The starting design is a 66-residue minibinder that lays two helices against a PIN domain-containing protein from Pseudomonadota.

Target: MRLLISDANILIDMEAGALMETLFQLPMQFGIPDLLYYEEIEPGSPGLEDLGLQVMEVSGDFVAYAEQLPGQHNHLLPAKSGPKPSYNDYLALALAKQETCTLLTGDANLRIVANKEHVNVMGTIGLLIST

Starting design: QSIEELEEEKMQFEEVLETLEKRIEKAKKENSEESRKIARSLRFLLEFVEEIIEEVDEELEEIENN

Predicted starting complex, target first:
Amino acid sequence: MRLLISDANILIDMEAGALMETLFQLPMQFGIPDLLYYEEIEPGSPGLEDLGLQVMEVSGDFVAYAEQLPGQHNHLLPAKSGPKPSYNDYLALALAKQETCTLLTGDANLRIVANKEHVNVMGTIGLLIST
Amino acid sequence: QSIEELEEEKMQFEEVLETLEKRIEKAKKENSEESRKIARSLRFLLEFVEEIIEEVDEELEEIENN
Repeated sequence: MRLLISDANILIDMEAGALMETLFQLPMQFGIPDLLYYEEIEPGSPGLEDLGLQVMEVSGDFVAYAEQLPGQHNHLLPAKSGPKPSYNDYLALALAKQETCTLLTGDANLRIVANKEHVNVMGTIGLLIST
Repeated sequence: QSIEELEEEKMQFEEVLETLEKRIEKAKKENSEESRKIARSLRFLLEFVEEIIEEVDEELEEIENN
């Protein structure tokens, strides 16, 4: 069964669209960084582990890797593609690299960085979900 | 990773796609403000599932070309 690493915005958008249960009924697995889960997801959506969300540890080496990505990439990102990825977005990318998994994101800038870091990316641009 | 495993996975996602299409059609018939929001969210999931099916097809093609 496929495992994808999700960014926070995908999960937030699914909650807002009332599709969280539909997402976890797909024949696949979803993971996120433990730090991201506790900071951004658990306060608003505490039952996701019961639905099958895998809260995954980012090793110290990959936390250090994530910390370097803003300095390496943020100045190269086009302004028209939206805001720079957050630290938690970079943790999701780092987890995807640690696990050799595809990153699920609708963020154009995070996709640009993931491609440069040779992490496969999936997810349609979030224009269809924005209010 | 086998052809049989990938074909089974593709069939599972094609069944999901069929279900999502039916739910989108139902939401469009209701045509309320709330059902239109639901239809947009279902469309996102449908496009996501289509992307997964395309990736599975690419993996099958790679195996068949080797």

From the binder's first helix, Gln12, Phe13 and Val16 cover the target's Leu26–Met28 loop, and Arg23 hydrogen-bonds to the target's Thr22. From the second, Phe44, Leu45 and Phe48 meet a hydrophobic surface that includes the target's Ile10, Met14, Leu19, Phe30 and Leu104. The binder's Glu51 hydrogen-bonds to the backbone of the target's Gly123, while its Glu9 and Glu59 form salt bridges with the target's Arg2.

All structures and outcomes here are computed, and none has been confirmed by experiment.

## Variant 1: Val49Gln and Glu51Pro

Together, Val49Gln and Glu51Pro are predicted to hurt binding badly. Val49 only grazes the target's Leu26, while Glu51 lies against its Met122 and bonds to its Gly123 backbone. The variant has no reliable pose to inspect. Proline cannot keep that side-chain bond and tends to disrupt a helix, a plausible cause, though the glutamine may contribute.

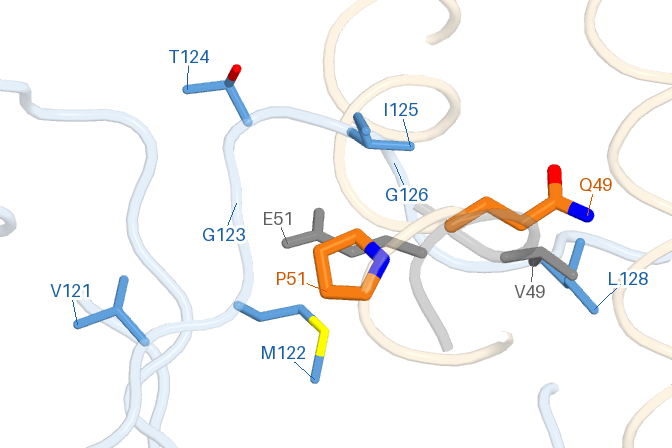
Glu51Pro and Val49Gln with the target's Met122, Gly123 and Thr124, showing old side chains in gray, new ones in orange and target residues in blue. In every panel, a dashed line is a polar contact in that particular model; some don't hold up in repeat predictions, and the text doesn't count them.

## Variant 2: Glu9Trp and Arg23Thr

Carrying Glu9Trp and Arg23Thr, the binder is expected to hold the target far more weakly than the starting design does. No convincing complex emerges. Tryptophan cannot form a salt bridge with the target's Arg2, and threonine is probably too short to reach its Thr22. Either change could be responsible.

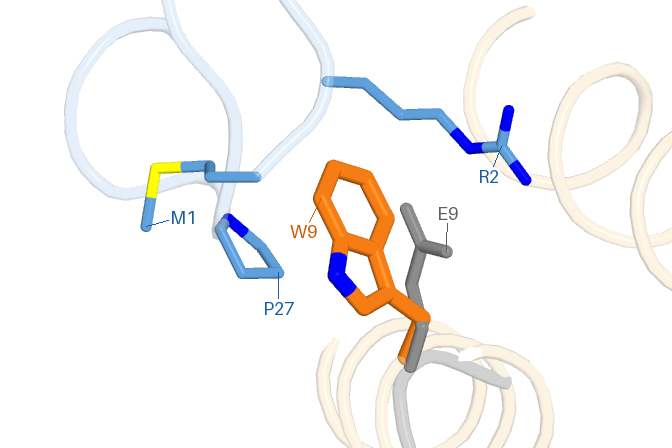
Glu9Trp, laid onto the earlier design's pose, with the target's Met1, Arg2 and Pro27.

## Variant 3: Ser41Ile and Phe48Trp

In silico, Ser41Ile with Phe48Trp looks like a downgrade. Ile41 keeps serine's contact with the target's Leu19 and adds Met14. Trp48 occupies much the same hydrophobic pocket as phenylalanine, reaching the target's Leu23 but leaving Met122, and the binder's Leu45 comes away from the target's Thr22. The larger ring may fit less well, but the two swaps cannot be separated.

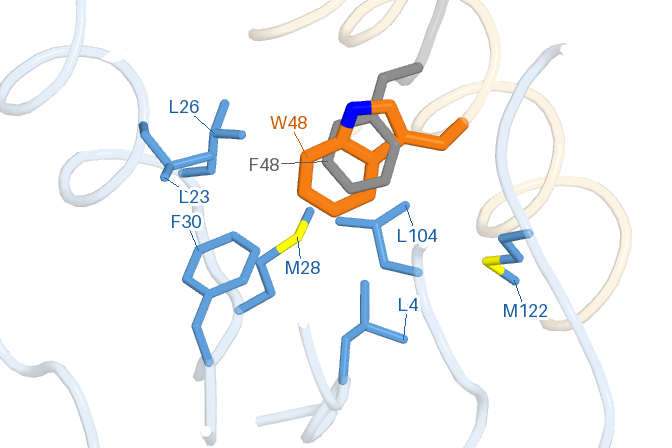
Phe48Trp among the target's Leu4, Leu23, Leu26, Met28, Phe30, Leu104 and Met122.

## Variant 4: Leu45Gln and Glu47Arg

The Leu45Gln and Glu47Arg swaps sharply reduce predicted binding. Leu45 sits against the target's Met14, Leu19 and Thr22, whereas Glu47 only brushes its Thr124 and Leu128. The variant finds no dependable placement. A polar amide may be a poor match for leucine's largely greasy surroundings, and the charge reversal at 47 could add to the damage.

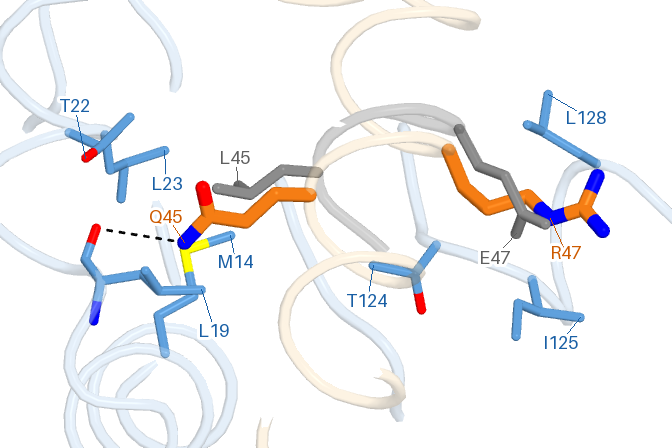
Leu45Gln and Glu47Arg with the target's Met14, Leu19, Thr22, Thr124 and Leu128.

## Variant 5: Glu55Ile

With Glu55Ile, the modelled interaction roughly matches that of the starting design. Glutamate and isoleucine both rest on the target's Met122, suggesting that this second-helix contact needs no charge. The swap is not kept.

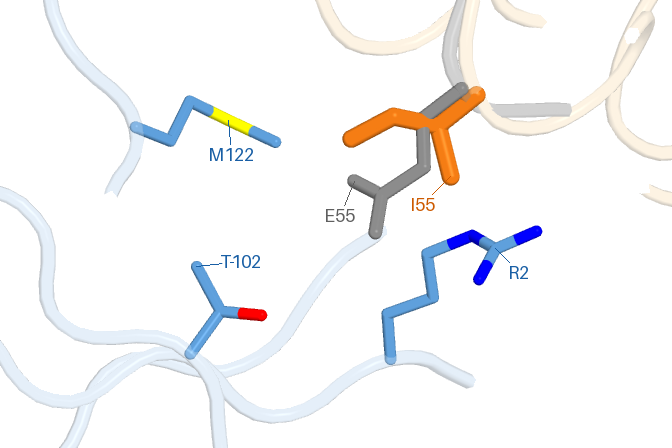
Glu55Ile beside the target's Arg2, Thr102 and Met122.

## Variant 6: Glu9Tyr and Arg23Gln

Glu9Tyr with Arg23Gln looks like a major computed downgrade. Tyrosine gives up the charge that pairs with the target's Arg2, and glutamine offers its Thr22 a shorter, neutral partner. As with the earlier swaps at these two positions, there is no trustworthy pose and no telling which matters more.

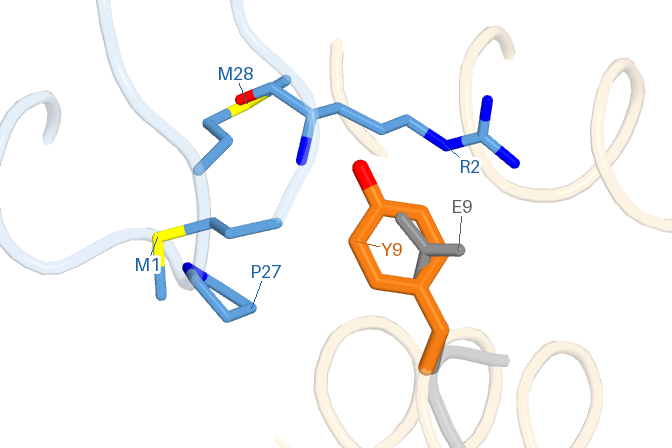
Glu9Tyr, laid onto the earlier design's pose, near the target's Arg2, Pro27 and Met28.

## Variant 7: Val56Ala

The Val56Ala swap is predicted to help binding, and this becomes the best design so far. Val56 barely reaches the target's Arg2, and alanine makes no lasting contact. Elsewhere, the binder's Glu55 takes over from Glu9 in pairing with Arg2, Phe44 gains the target's Leu104 and Gly123, and Gln12 leaves the target's Pro27. Alanine is small and favors helices, so the benefit may be indirect, letting the second helix settle differently.

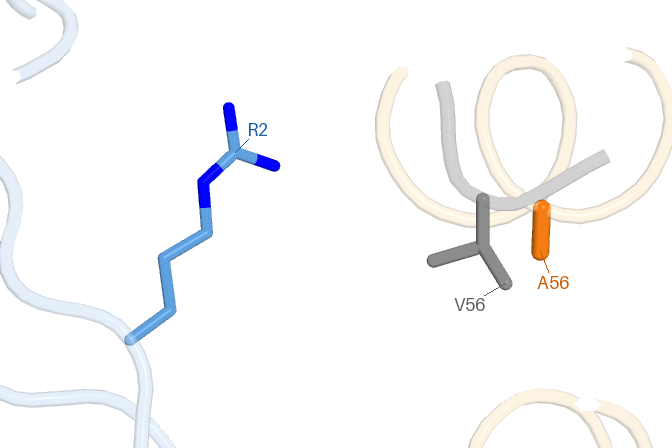
Val56Ala near the target's Arg2.

## Variant 8: Arg40Met and Phe44Met

Carrying Arg40Met and Phe44Met, the binder has a far weaker predicted interaction than the best design so far. Arg40 merely skims the target's Leu127 and Leu128, but Phe44 nestles among its Ile10, Leu104, Gly123 and Leu128. No credible pose remains. The loss of the broad, rigid ring is the likelier cause, although it is not tested alone here.

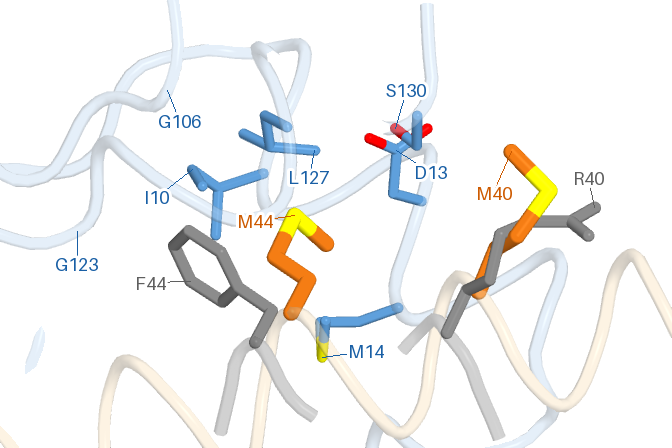
Phe44Met and Arg40Met with the target's Ile10, Met14, Gly123 and Leu127.

## Variant 9: Phe44Met and Glu55His

Checked computationally, Phe44Met with Glu55His is a steep step down. The binder shifts, and Met44 holds none of the ring's contacts steadily. His55 stays on the target's Met122 without the salt bridge to Arg2, which the binder's Glu9 regains. The binder's Glu47 also loses its hydrogen bond to the target's Thr124. Both variants containing Met44 fare poorly, suggesting that hydrophobicity alone is not enough there.

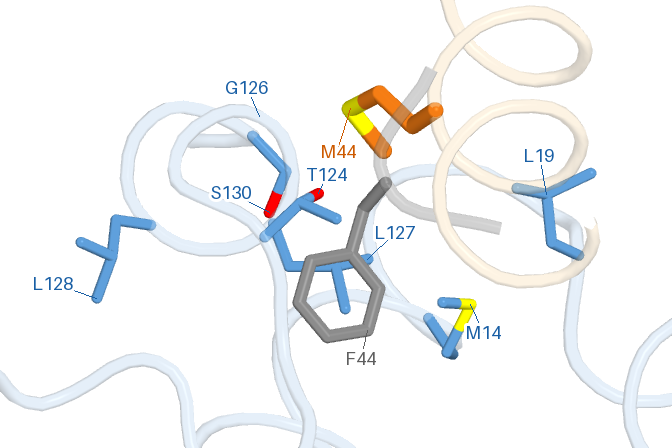
Phe44Met with the target's Met14, Thr124, Leu127 and Leu128.

## Variant 10: Glu51Lys and Ile52Trp

The Glu51Lys and Ile52Trp swaps are expected to hurt binding severely. The complex is too uncertain to read. Lysine cannot accept a hydrogen bond as Glu51 presumably does from the target's Gly123 backbone, and tryptophan may be too bulky for the place Ile52 fills against the target's Met28 and Met122.

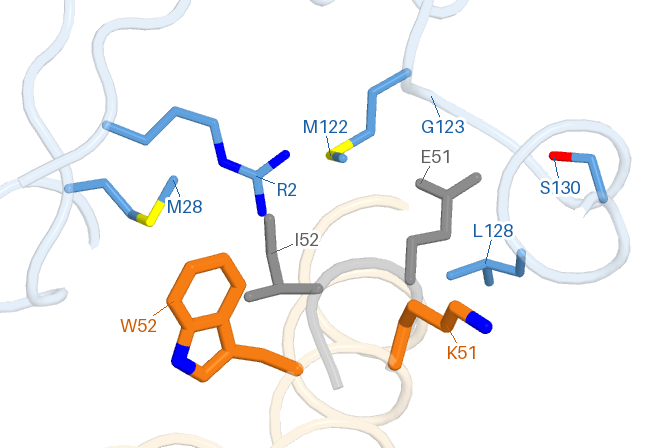
Ile52Trp and Glu51Lys with the target's Met28, Met122 and Gly123.

## Variant 11: Ile38Asn and Glu55Val

With Ile38Asn and Glu55Val, the modelled interaction is stronger than that of the best design so far, and both swaps join Ala56. Where Ile38 simply leans on the target's Gly17, asparagine hydrogen-bonds to its backbone, a natural use for an amide beside a residue with no side chain. Val55 keeps only faint contact with the target's Arg2 and Met122.

The binder's Glu9 resumes the salt bridge to Arg2, while its Gln12 and Arg43 pick up the target's Pro27 and Leu127, respectively. Neither swap can claim the gain alone.

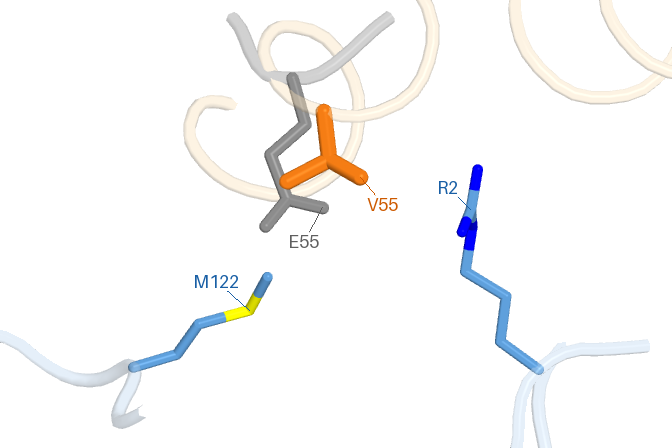
Glu55Val beside the target's Arg2 and Met122.

## Variant 12: Leu45Ile

In silico, Leu45Ile looks like a large downgrade. Leucine lies against the target's Met14 and Leu19, but its isomer yields no reliable pose. Isoleucine is similarly greasy and branches closer to the backbone, which suggests that shape matters here. Together with the earlier glutamine variant, this points to a close fit for leucine.

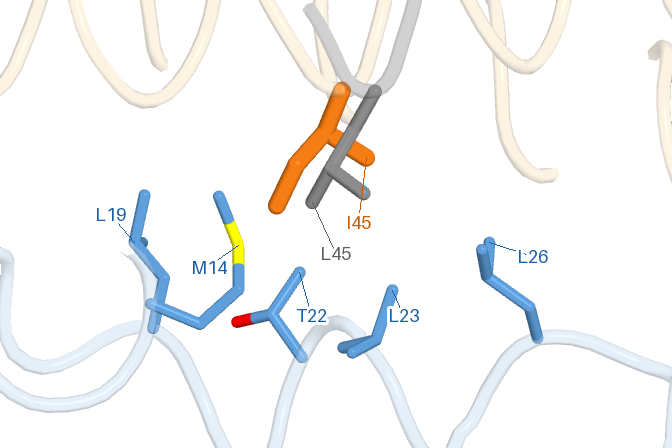
Leu45Ile with the target's Met14, Leu19, Thr22, Leu23 and Leu26.

## Variant 13: Glu9Gln and Glu51Lys

The Glu9Gln and Glu51Lys swaps cut predicted binding drastically. Glutamine keeps glutamate's size but not its attraction to the target's Arg2, and lysine again displaces the partner of the target's Gly123 backbone. No pose is dependable. Every variant that alters Glu51 has done badly, though always with a second swap present.

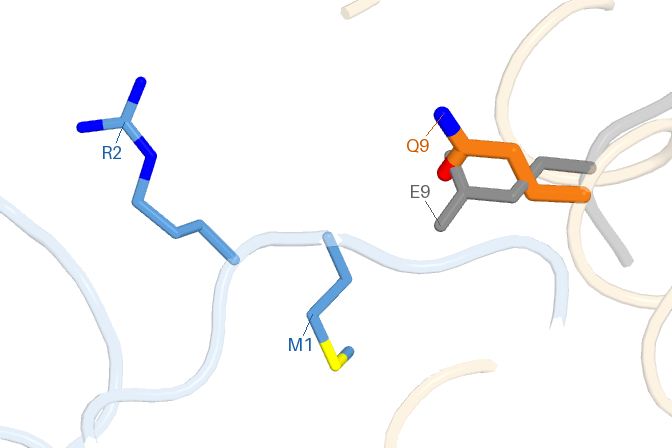
Glu9Gln near the target's Met1 and Arg2.

## Variant 14: Ser41Met

Carrying Ser41Met, the binder is predicted to grip more firmly than the best design so far, and the swap is kept. Serine hardly reaches the target, whereas methionine lies across its Asp13, Met14, Gly17, Leu19 and Leu128. The long, flexible side chain probably fills space that serine leaves open. The gain comes even though the binder's Asn38 loses its hydrogen bond to Gly17.

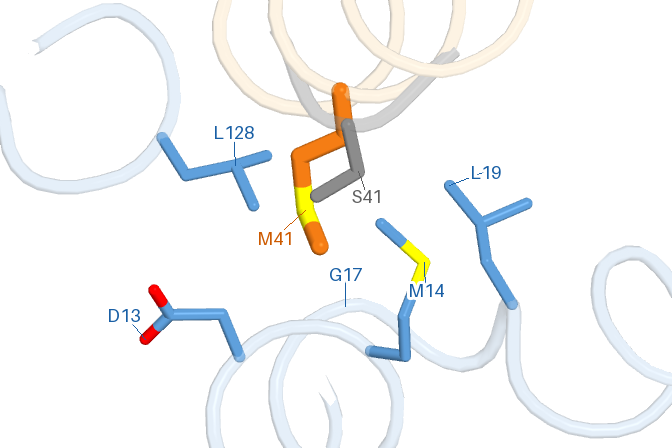
Ser41Met among the target's Asp13, Met14, Gly17, Leu19 and Leu128.

## Variant 15: Ala27Tyr and Val55Ile

Ala27Tyr with Val55Ile comes out as a heavy computed loss. The binder's position 27 has no stable target contact before or after, and Ile55 rests on the target's Met122 as valine now does. Small shifts elsewhere do little to explain the result. Since Ile55 was neutral in an earlier background, tyrosine may be disturbing the binder's own fold, but that is untested.

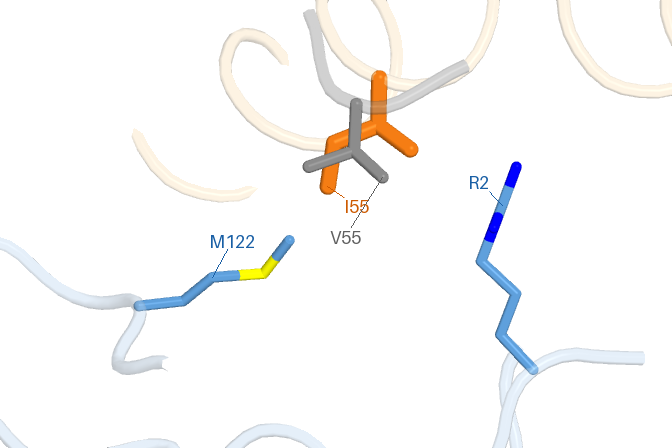
Val55Ile beside the target's Arg2 and Met122.

## Variant 16: Glu9Asp and Glu47Asp

The Glu9Asp and Glu47Asp swaps are predicted to do binding considerable harm. Each keeps the charge and removes one carbon. Asp9 loses the target's Arg2 and just grazes its Pro27, while Asp47 retains the hydrogen bond to the target's Thr124 but no longer packs against it. The binder's Met41, Phe48 and Ile52 also shed contacts. Reach may matter at either position, as may aspartate's weaker preference for helices.

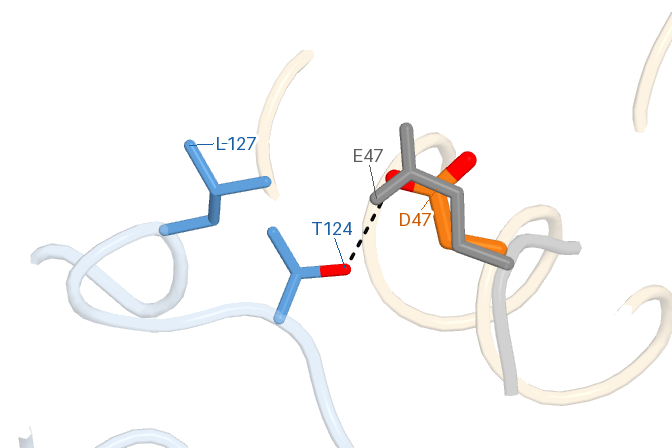
Glu47Asp with the target's Thr124 and Leu127.

## Variant 17: Phe44Val

With Phe44Val, the modelled interaction is far weaker than that of the best design so far. The ring spans the target's Ile10, Leu104, Gly123, Thr124, Leu127 and Leu128, of which valine reaches only Leu128. The binder's nearby Met41 and Arg43 lose contacts too. This lone swap supports what the methionine variants suggest: the site seems to need a broad aromatic side chain.

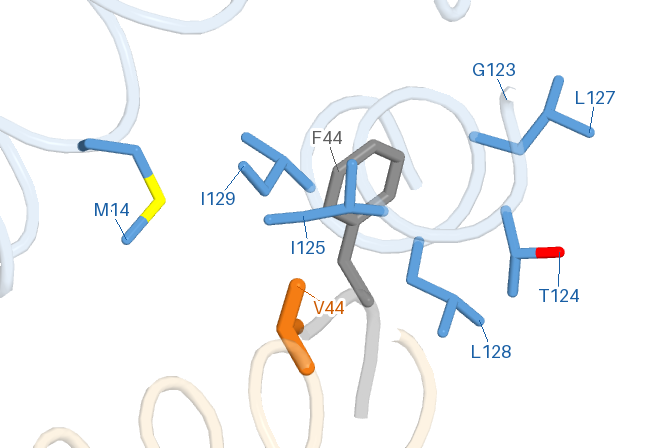
Phe44Val with the target's Gly123, Thr124, Leu127 and Leu128.

## Variant 18: Gln12Ile and Ile52Ala

In silico, Gln12Ile with Ile52Ala looks like an upgrade, and both swaps are kept. Ile12 presents a wholly nonpolar side chain to the target's Pro27, while Ala52 retains the target's Met28 and releases Met122. The binder's Glu9, Phe13 and Val16 gain contacts along the target's Leu26 and Pro27, even as Glu9 loses its salt bridge and Arg23 its hydrogen bond. A smaller residue at 52 may let the first helix settle onto this loop, though the credit cannot be divided.

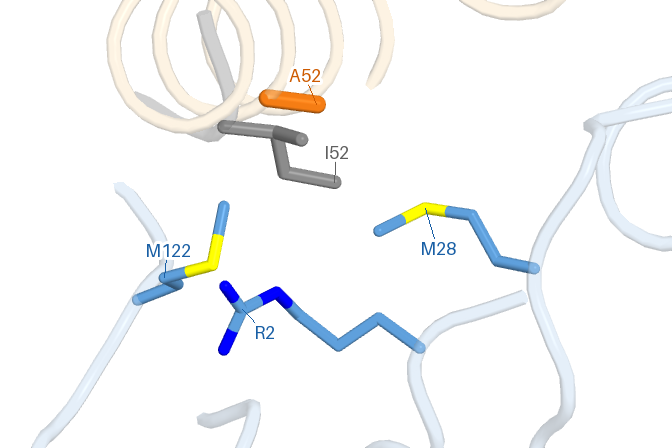
Ile52Ala with the target's Arg2, Met28 and Met122.

## The resulting design

The best design overall carries Gln12Ile, Ile38Asn, Ser41Met, Ile52Ala, Glu55Val and Val56Ala. It is predicted to bind far better than the starting design, and its interface is modelled with confidence.

Final design: QSIEELEEEKMIFEEVLETLEKRIEKAKKENSEESRKNARMLRFLLEFVEEAIEVADEELEEIENN

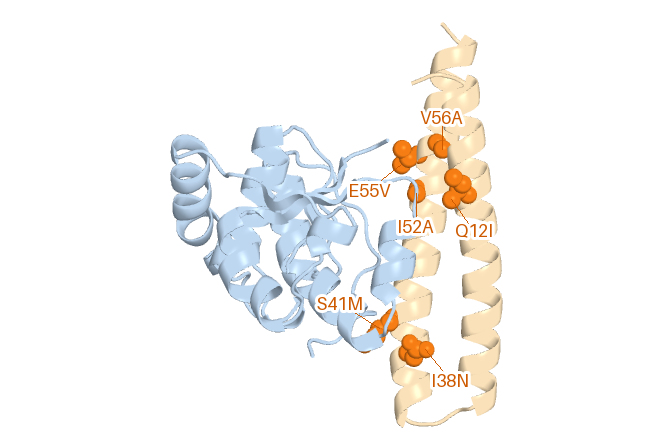
The final complex, with the target in pale blue, the binder in pale orange and side chains that differ from the start as orange spheres.

## What the target wants

The predictions favor a hydrophobic core on the binder's second helix: Phe44 between the target's Ile10, Leu104 and Gly123–Leu128 loop, Leu45 against the helix bearing the target's Thr22, and Phe48 in the pocket around its Leu4, Phe30 and Met122. Beside these, methionine is preferred to serine at 41, although its final contact narrows to the target's Leu128. On the first helix, nonpolar Ile12, Phe13 and Val16 suit the target's Leu26–Met28 loop. Small side chains do well at binder positions 52, 55 and 56, though only Ala56 is shown to help alone.

Around this core, the models keep Glu47 bonded to the target's Thr124, Glu51 to its Gly123 backbone and Glu59 to its Arg2. Glu9 is worth retaining, since every variant replacing it does poorly, but those swaps are all paired and its salt bridge appears dispensable.

The clearest things to avoid are shrinking Phe44 and reshaping Leu45. On the weaker evidence of paired swaps, the predictions also discourage tryptophan at 48 or 52, tyrosine at 27, and replacing Arg23, Glu47 or Glu51.